# Reading a nanobody interface with a DUF2489 protein

Let's begin with the surface our nanobody covers. On this DUF2489 domain-containing protein from Micrococcaceae, helices, strands and loops come together in a patch that mixes hydrophobic and charged side chains.

Here is the target: MRRLSDVELEIIENGEDDWVLFAHVMGIVADSSRTTLSEPEVLEIASSVCLDLCESGFAKLGRYTDKEAFVAWPESGAELRRRLRNEIDHPPRGIDRELNLMRIMVDILPEGLRAWKQEP

And here is the starting nanobody: EVQLLESGGGLVQPGGSLRLSCAASGFISRNAIMSWVRQAPGKGPEWVSGIIMRVTYTYYADSVKGRFTISRDNSKNTLYLQMNSLRAEDTAVYYCARVMQGDTKIFYDYRGQGTLVTVSS

Computed backbone of the complex, before any changes:
Amino acid sequence: MRRLSDVELEIIENGEDDWVLFAHVMGIVADSSRTTLSEPEVLEIASSVCLDLCESGFAKLGRYTDKEAFVAWPESGAELRRRLRNEIDHPPRGIDRELNLMRIMVDILPEGLRAWKQEP
Amino acid sequence: EVQLLESGGGLVQPGGSLRLSCAASGFISRNAIMSWVRQAPGKGPEWVSGIIMRVTYTYYADSVKGRFTISRDNSKNTLYLQMNSLRAEDTAVYYCARVMQGDTKIFYDYRGQGTLVTVSS
């Protein structure tokens, strides 16, 4: 069982009752740093953390719908990394880049919740 | 239900400053992005700035970066928008709203009547 970082634990905690916005993950990353990170640095770290959680089977990336449903992206591995980069870099027409980051959702899976609830 | 009350609008000259407030009561989800959204006469809504209630990281539309600052006072459950270097194109009704999303669109869940900002020389 791999060890979870403080950032990963906070993401999972926030995902216990609800889906987590990718923009929220960026906020967790930025707030966890003792130094001010640039937006590209925050974005890169947030992307890497989300991808690591997915690789571990702890999370899925996708989109939240107005019908209260999460729709997972079907990609995995290298294709998931490319999908995430593409979604970040290509906002739909008329959507601000930072608002676009709110369209990407993280769903925490049961395995992730189990890893979070470490017992003595 | 969340109740939101915007205030602080007014008439100001170009280059001037205003501070908007959004007093919130009721429950706000820890994952919610609370935002300022503005609507100019004859135009659709324009997202201005946002903050997630559990973190201090803030988000801005390109048109306002460097001029506007969003902030929060947890003790008063109040969201602020400090607007500096105001321009005529900032004239709008400003709403405090929760950002909502669908498959291809962003929606704003307005809970107040907004506050009018007029920037006129």

Nothing here is measured; all structures and binding effects are a model's predictions. Numbering runs sequentially along each chain, without an antibody scheme. Each step mutates the running best, initially the starting nanobody, and only improvements carry forward.

## Step 1: V55A, T56S and Y57P

After V55A, T56S and Y57P, all in the binding loop CDR2, predicted affinity is lower. The original residues lie along the target from Met26 to Asp31. The variant cannot be placed reliably, so its contacts are unknown. Proline may distort the loop, but we cannot single out one mutation.

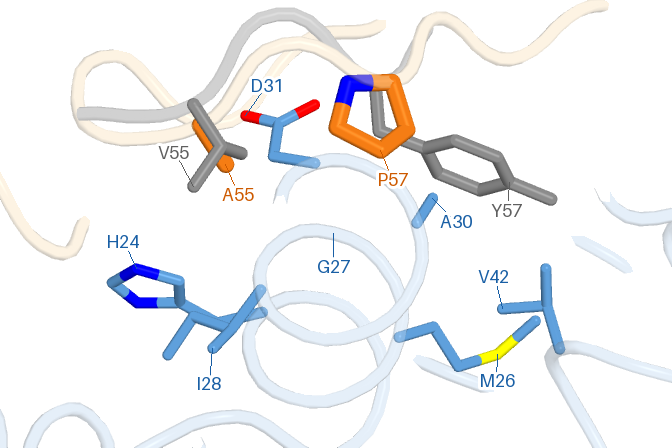
Y57P and V55A are laid onto the earlier pose near target Gly27, Ile28 and Ala30, with old side chains gray, new ones orange and target residues blue. Each close-up shows one of several predicted models, with close polar atoms joined by dashes; the discussion ignores those that don't recur across predictions.

## Step 2: I33F

The I33F variant is predicted to associate with the target far more readily, and it becomes the running best. In CDR1, both isoleucine and phenylalanine rest against target Leu21 and Met102. The partners are the same, so the larger ring probably fills this hydrophobic space more completely.

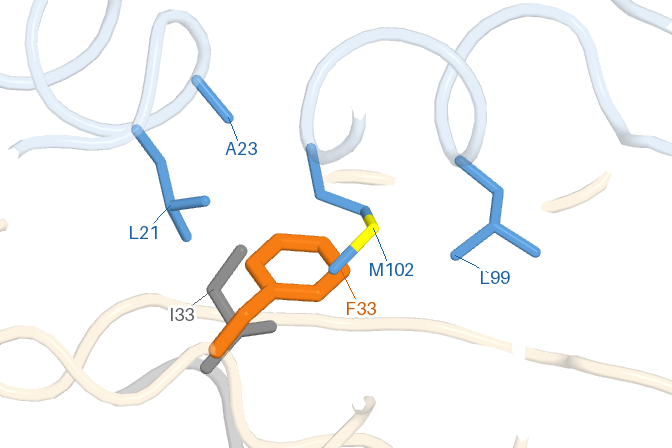
I33F is shown beside target Leu21 and Met102.

## Step 3: T56I

What we model here is T56I, and it appears to impair binding severely. The binder's Thr56 hydrogen-bonds to target Asp31 through both backbone and side chain. Isoleucine has no hydroxyl and keeps neither bond, which probably costs CDR2 an anchor.

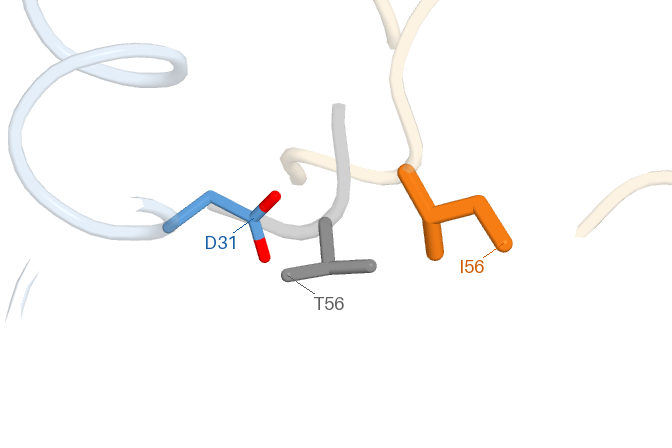
T56I is shown beside target Asp31.

## Step 4: V55H

With V55H we modify CDR2 again, and predicted affinity falls. Valine sits against target Gly27 and Ile28. Histidine keeps that packing and adds hydrogen bonds to target His24 and Asp31. Those bonds may fail to repay the cost of stripping water from a polar ring.

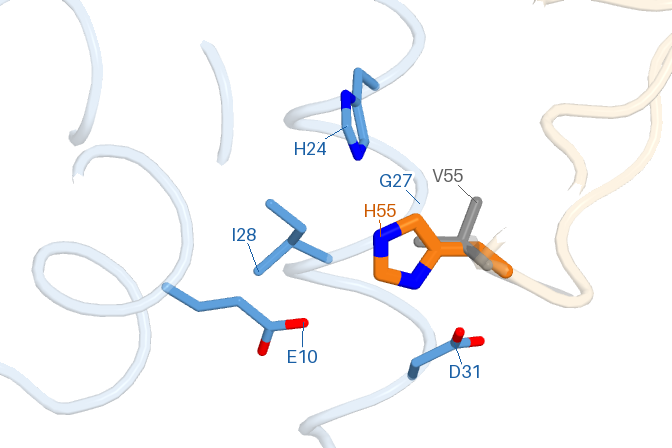
V55H appears among target His24, Gly27, Ile28 and Asp31.

## Step 5: T56R, Q101I and I106V

Upon T56R, Q101I and I106V, the complex is expected to form about as readily, so the running best stays. Arg56 loses the side-chain bond to target Asp31 but, unlike isoleucine, keeps the backbone bond. In CDR3, Ile101 adds packing against target Leu99, while Val106 loses hold of that region. Gains and losses may cancel.

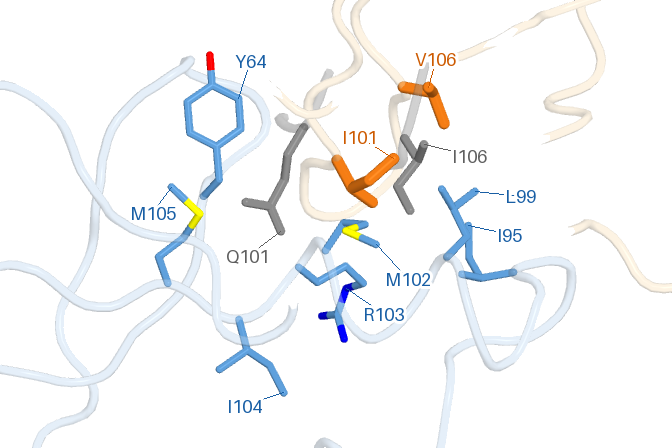
Q101I and I106V are drawn with target Ile95, Leu99, Met102 and Arg103.

## Step 6: Y59G

Next comes Y59G; relative to the running best, predicted binding deteriorates sharply. Tyr59, in CDR2, hydrogen-bonds to the backbone of target Ala23 and leans on target Ala23, Glu98 and Leu101. Glycine only grazes Glu98, presumably leaving a gap and a more flexible backbone.

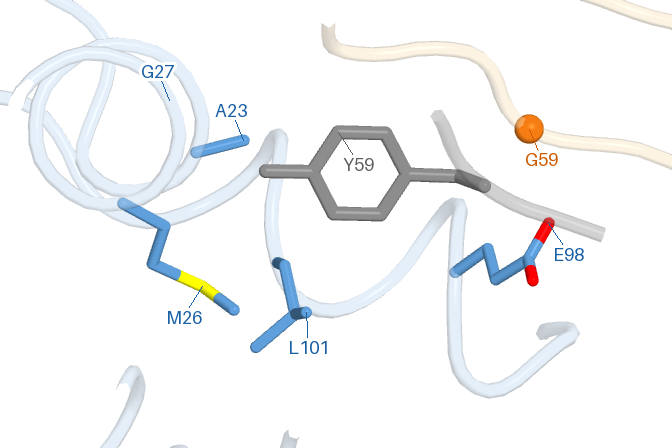
Y59G is shown near target Ala23, Glu98 and Leu101.

## Step 7: R30H, N31L and V55Q

After R30H, N31L and V55Q, computed affinity is lower. In CDR1, His30 and Leu31 give up hydrogen bonds to the backbone of target Glu13 and Asn14, respectively, though leucine packs against Asn14. The binder's Gln55 bonds to the backbone of target His24 but leaves target Ile28. Either loop could be responsible.

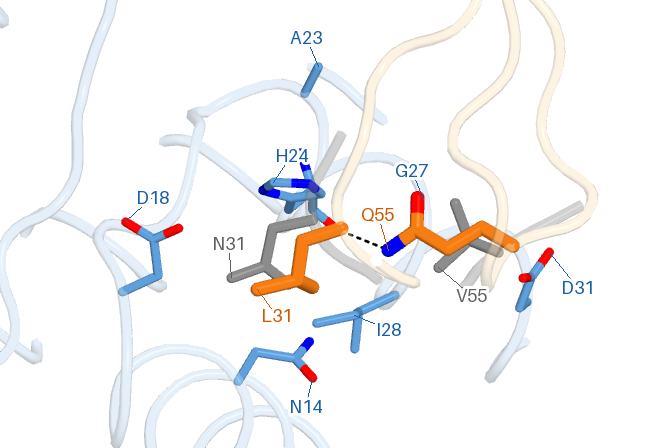
V55Q and N31L appear with target Asn14, His24, Gly27 and Ile28.

## Step 8: V55Q, M100L and I106F

The variant with V55Q, M100L and I106F is predicted to associate less readily. Gln55 again loses target Ile28. In CDR3, Leu100 drops a marginal contact, and Phe106 keeps isoleucine's partners. Glutamine at 55 is a plausible suspect, although these combinations do not isolate it.

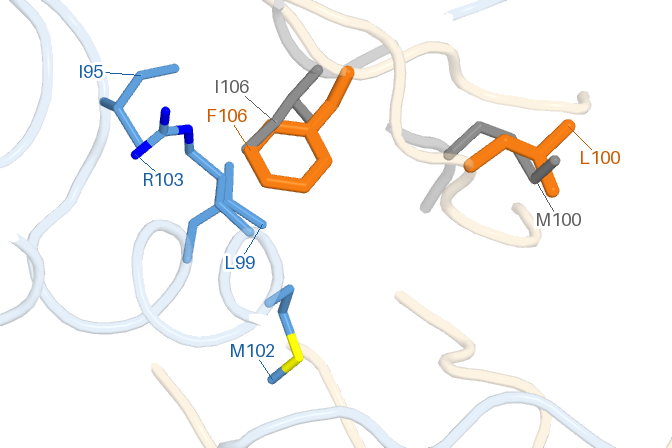
I106F and M100L are drawn with target Ile95, Leu99, Met102 and Arg103.

## Step 9: V55M

Here we model V55M, and it appears to leave binding essentially unaffected, so valine stays. Methionine keeps target Gly27 and Ile28 and also reaches target His24 and Asp31. Set beside histidine and glutamine, this suggests that nonpolar character matters more here than extra reach.

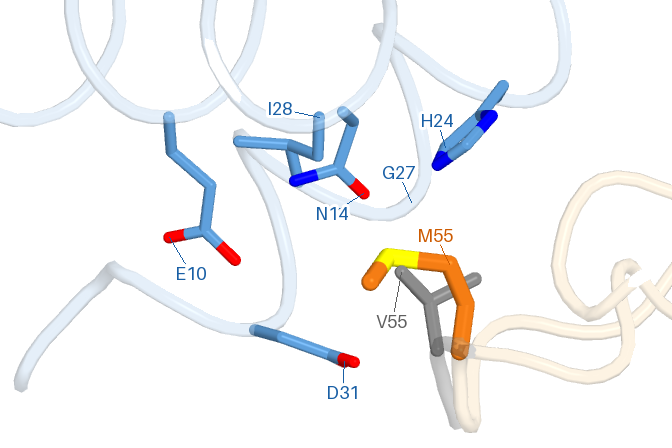
V55M appears among target His24, Gly27, Ile28 and Asp31.

## Step 10: R30K, Y57E and G102E

We modify the binder through R30K, Y57E and G102E, and its predicted affinity falls steeply. Lys30 trades a hydrogen bond to target Glu13 for a salt bridge with target Asp17. Glu57 loses tyrosine's packing around target Met26 and Ala30, and Glu102, replacing a lightly touching CDR3 glycine, sits near target Asp66. The pose also shifts. Repulsion on this acidic surface may contribute.

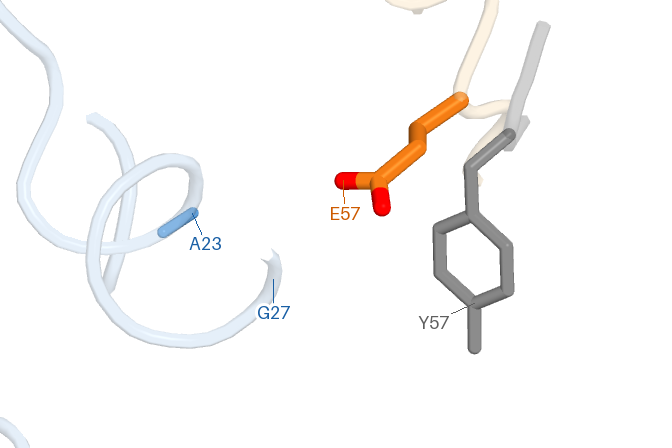
Y57E is shown near target Ala23 and Gly27, with the old binder laid onto the new pose.

## Step 11: Q101V

Upon Q101V, the complex is predicted to form more readily, and this mutation joins I33F in the running best. Glutamine at this CDR3 position touches target Met102 and Arg103; valine keeps both and adds target Leu99. A compact nonpolar side chain seems better suited to this helix face. The binder's Phe33 loses contact with target Leu21, so that contact appears dispensable.

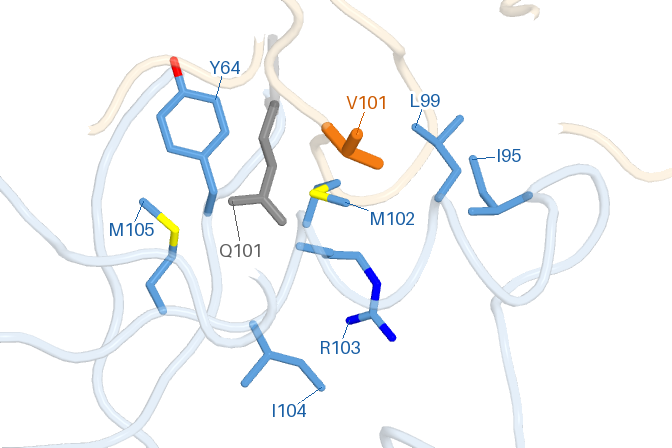
Q101V is drawn with target Leu99, Met102 and Arg103.

## Step 12: K105H

Now take K105H; relative to the running best, predicted binding is about unchanged, and lysine stays. Histidine loses side-chain packing against target Asp66 but preserves the backbone hydrogen bond, which may explain why CDR3 tolerates the swap.

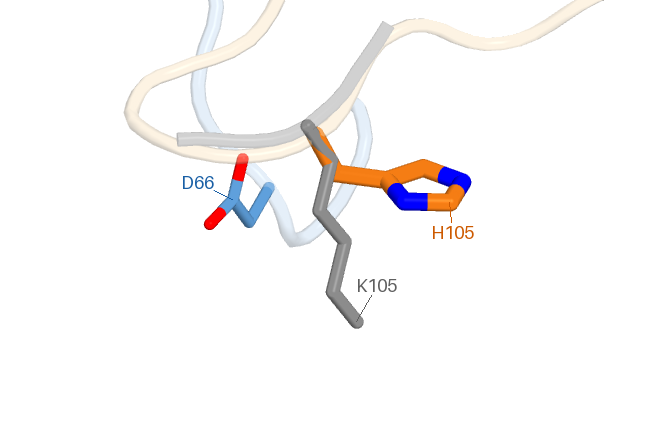
K105H is shown beside target Asp66.

## Step 13: R30K, R54G and Y57S

After R30K, R54G and Y57S, predicted affinity is higher, and all three carry forward. Yet Lys30 loses the hydrogen bond to target Glu13, Gly54 loses one to target Asn14, and Ser57 merely brushes the helix where tyrosine rested. Elsewhere, the binder's Ile52 gains packing against target Met102, and its Thr56 against target Asp31. Smaller side chains may let CDR2 settle, but the contacts do not clearly explain the gain, and no single mutation earns the credit.

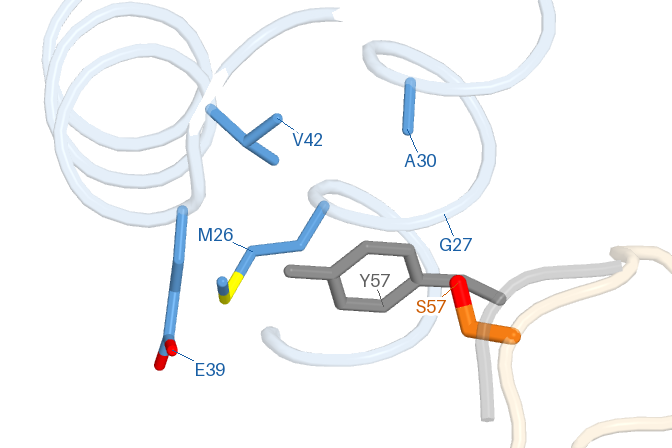
Y57S appears near target Met26, Gly27 and Ala30.

## Step 14: I52T, Y59K and D103Y

The variant with I52T, Y59K and D103Y is expected to associate far less readily. Beforehand, the binder's Ile52 and Tyr59 both press on target Met102, and its Asp103, in CDR3, forms a salt bridge with target Arg63. The mutations put all of that at risk, but without a trustworthy structure for the variant we cannot apportion the loss.

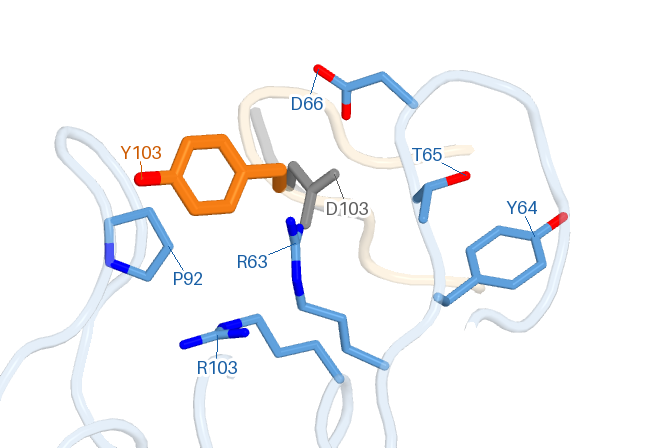
D103Y is drawn with target Arg63, Tyr64 and Asp66.

## Step 15: N31Q, K105E and F107I

This time we model N31Q, K105E and F107I, which appear to leave binding much as it was and are not kept. Gln31 preserves the hydrogen bond to the backbone of target Asn14. Glu105 makes a backbone bond to target Asp66 despite their like charges. Ile107 keeps that same partner but loses phenylalanine's contacts with target Tyr64 and Glu68. These positions seem tolerant, at least in combination.

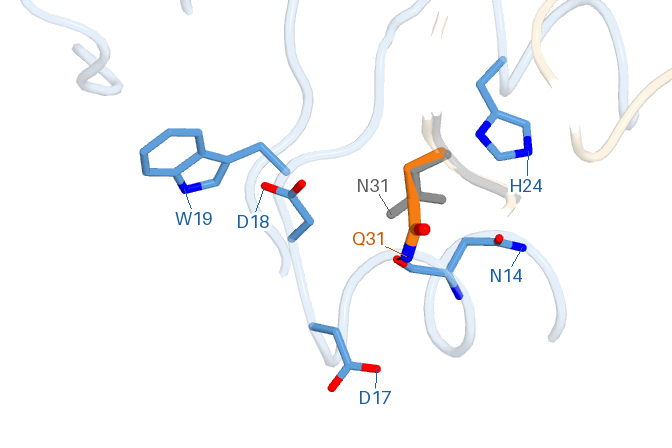
N31Q appears near target Asn14, Asp18 and His24.

## Step 16: I52S

We alter the binder through I52S alone, and its predicted affinity drops sharply. Ile52, in CDR2, nestles among target Leu21, Ala23, His24 and Met102. Serine offers just a hydrogen bond to His24, apparently a poor exchange for hydrophobic bulk at the heart of the site.

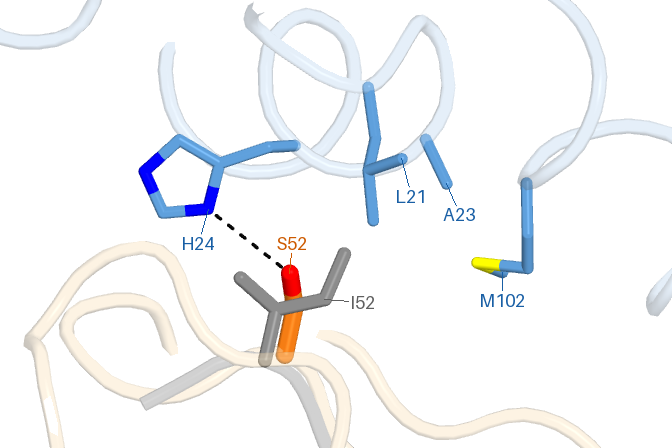
I52S is shown among target Leu21, Ala23, His24 and Met102.

## Step 17: K105R

Upon K105R, the complex is predicted to form about as readily, so lysine remains. Arginine keeps the positive charge and the packing against target Asp66. It adds a backbone hydrogen bond there, with no evident benefit.

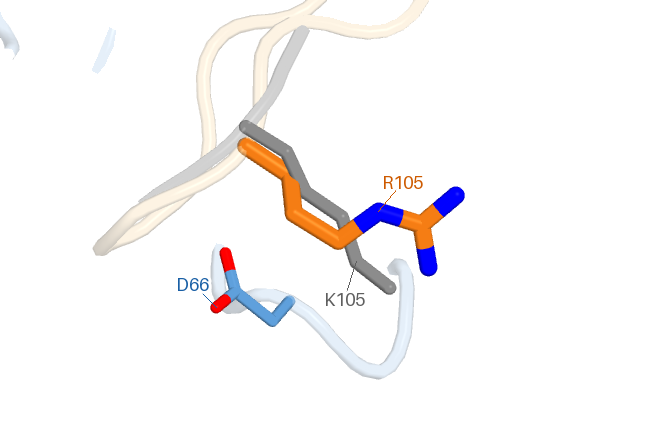
K105R is shown beside target Asp66.

## The overall best: R30K, I33F, R54G, Y57S and Q101V

The best of the series is the design from step 13. Its interface is modeled with confidence, and its predicted binding is far better than that of the starting nanobody.

Here is its sequence: EVQLLESGGGLVQPGGSLRLSCAASGFISKNAFMSWVRQAPGKGPEWVSGIIMGVTSTYYADSVKGRFTISRDNSKNTLYLQMNSLRAEDTAVYYCARVMVGDTKIFYDYRGQGTLVTVSS

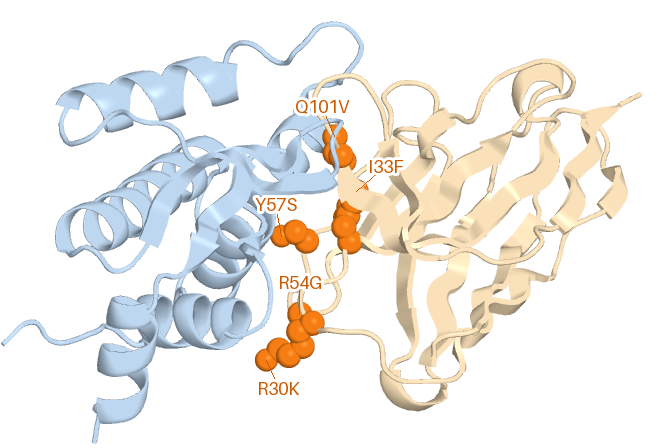
The whole complex shows the target in pale blue and the binder in pale orange, with side chains that differ from the start as orange spheres.

So what does this target want? The predictions favor hydrophobic bulk over the target's Leu21, Leu99 and Met102. On the binder, that means phenylalanine at 33, isoleucine at 52 and valine at 101, with tyrosine at 59 reaching across to target Glu98.

Along the target helix from His24 to Asp31, they favor valine or methionine at binder position 55, and a residue at 56 that preserves the backbone hydrogen bond to Asp31, as threonine does while adding its hydroxyl. Binder position 105 accepts several side chains, and positions 54 and 57 can be small, at least together and alongside Lys30.

They argue against a small polar residue at binder position 52, glycine at 59, isoleucine at 56 and histidine at 55. Glutamine at 55, proline or glutamate at 57 and glutamate at 102 deserve caution too, though that evidence comes only from combined mutations. Above all, the predictions favor keeping the hydrophobic center filled, even when a polar replacement offers a new hydrogen bond.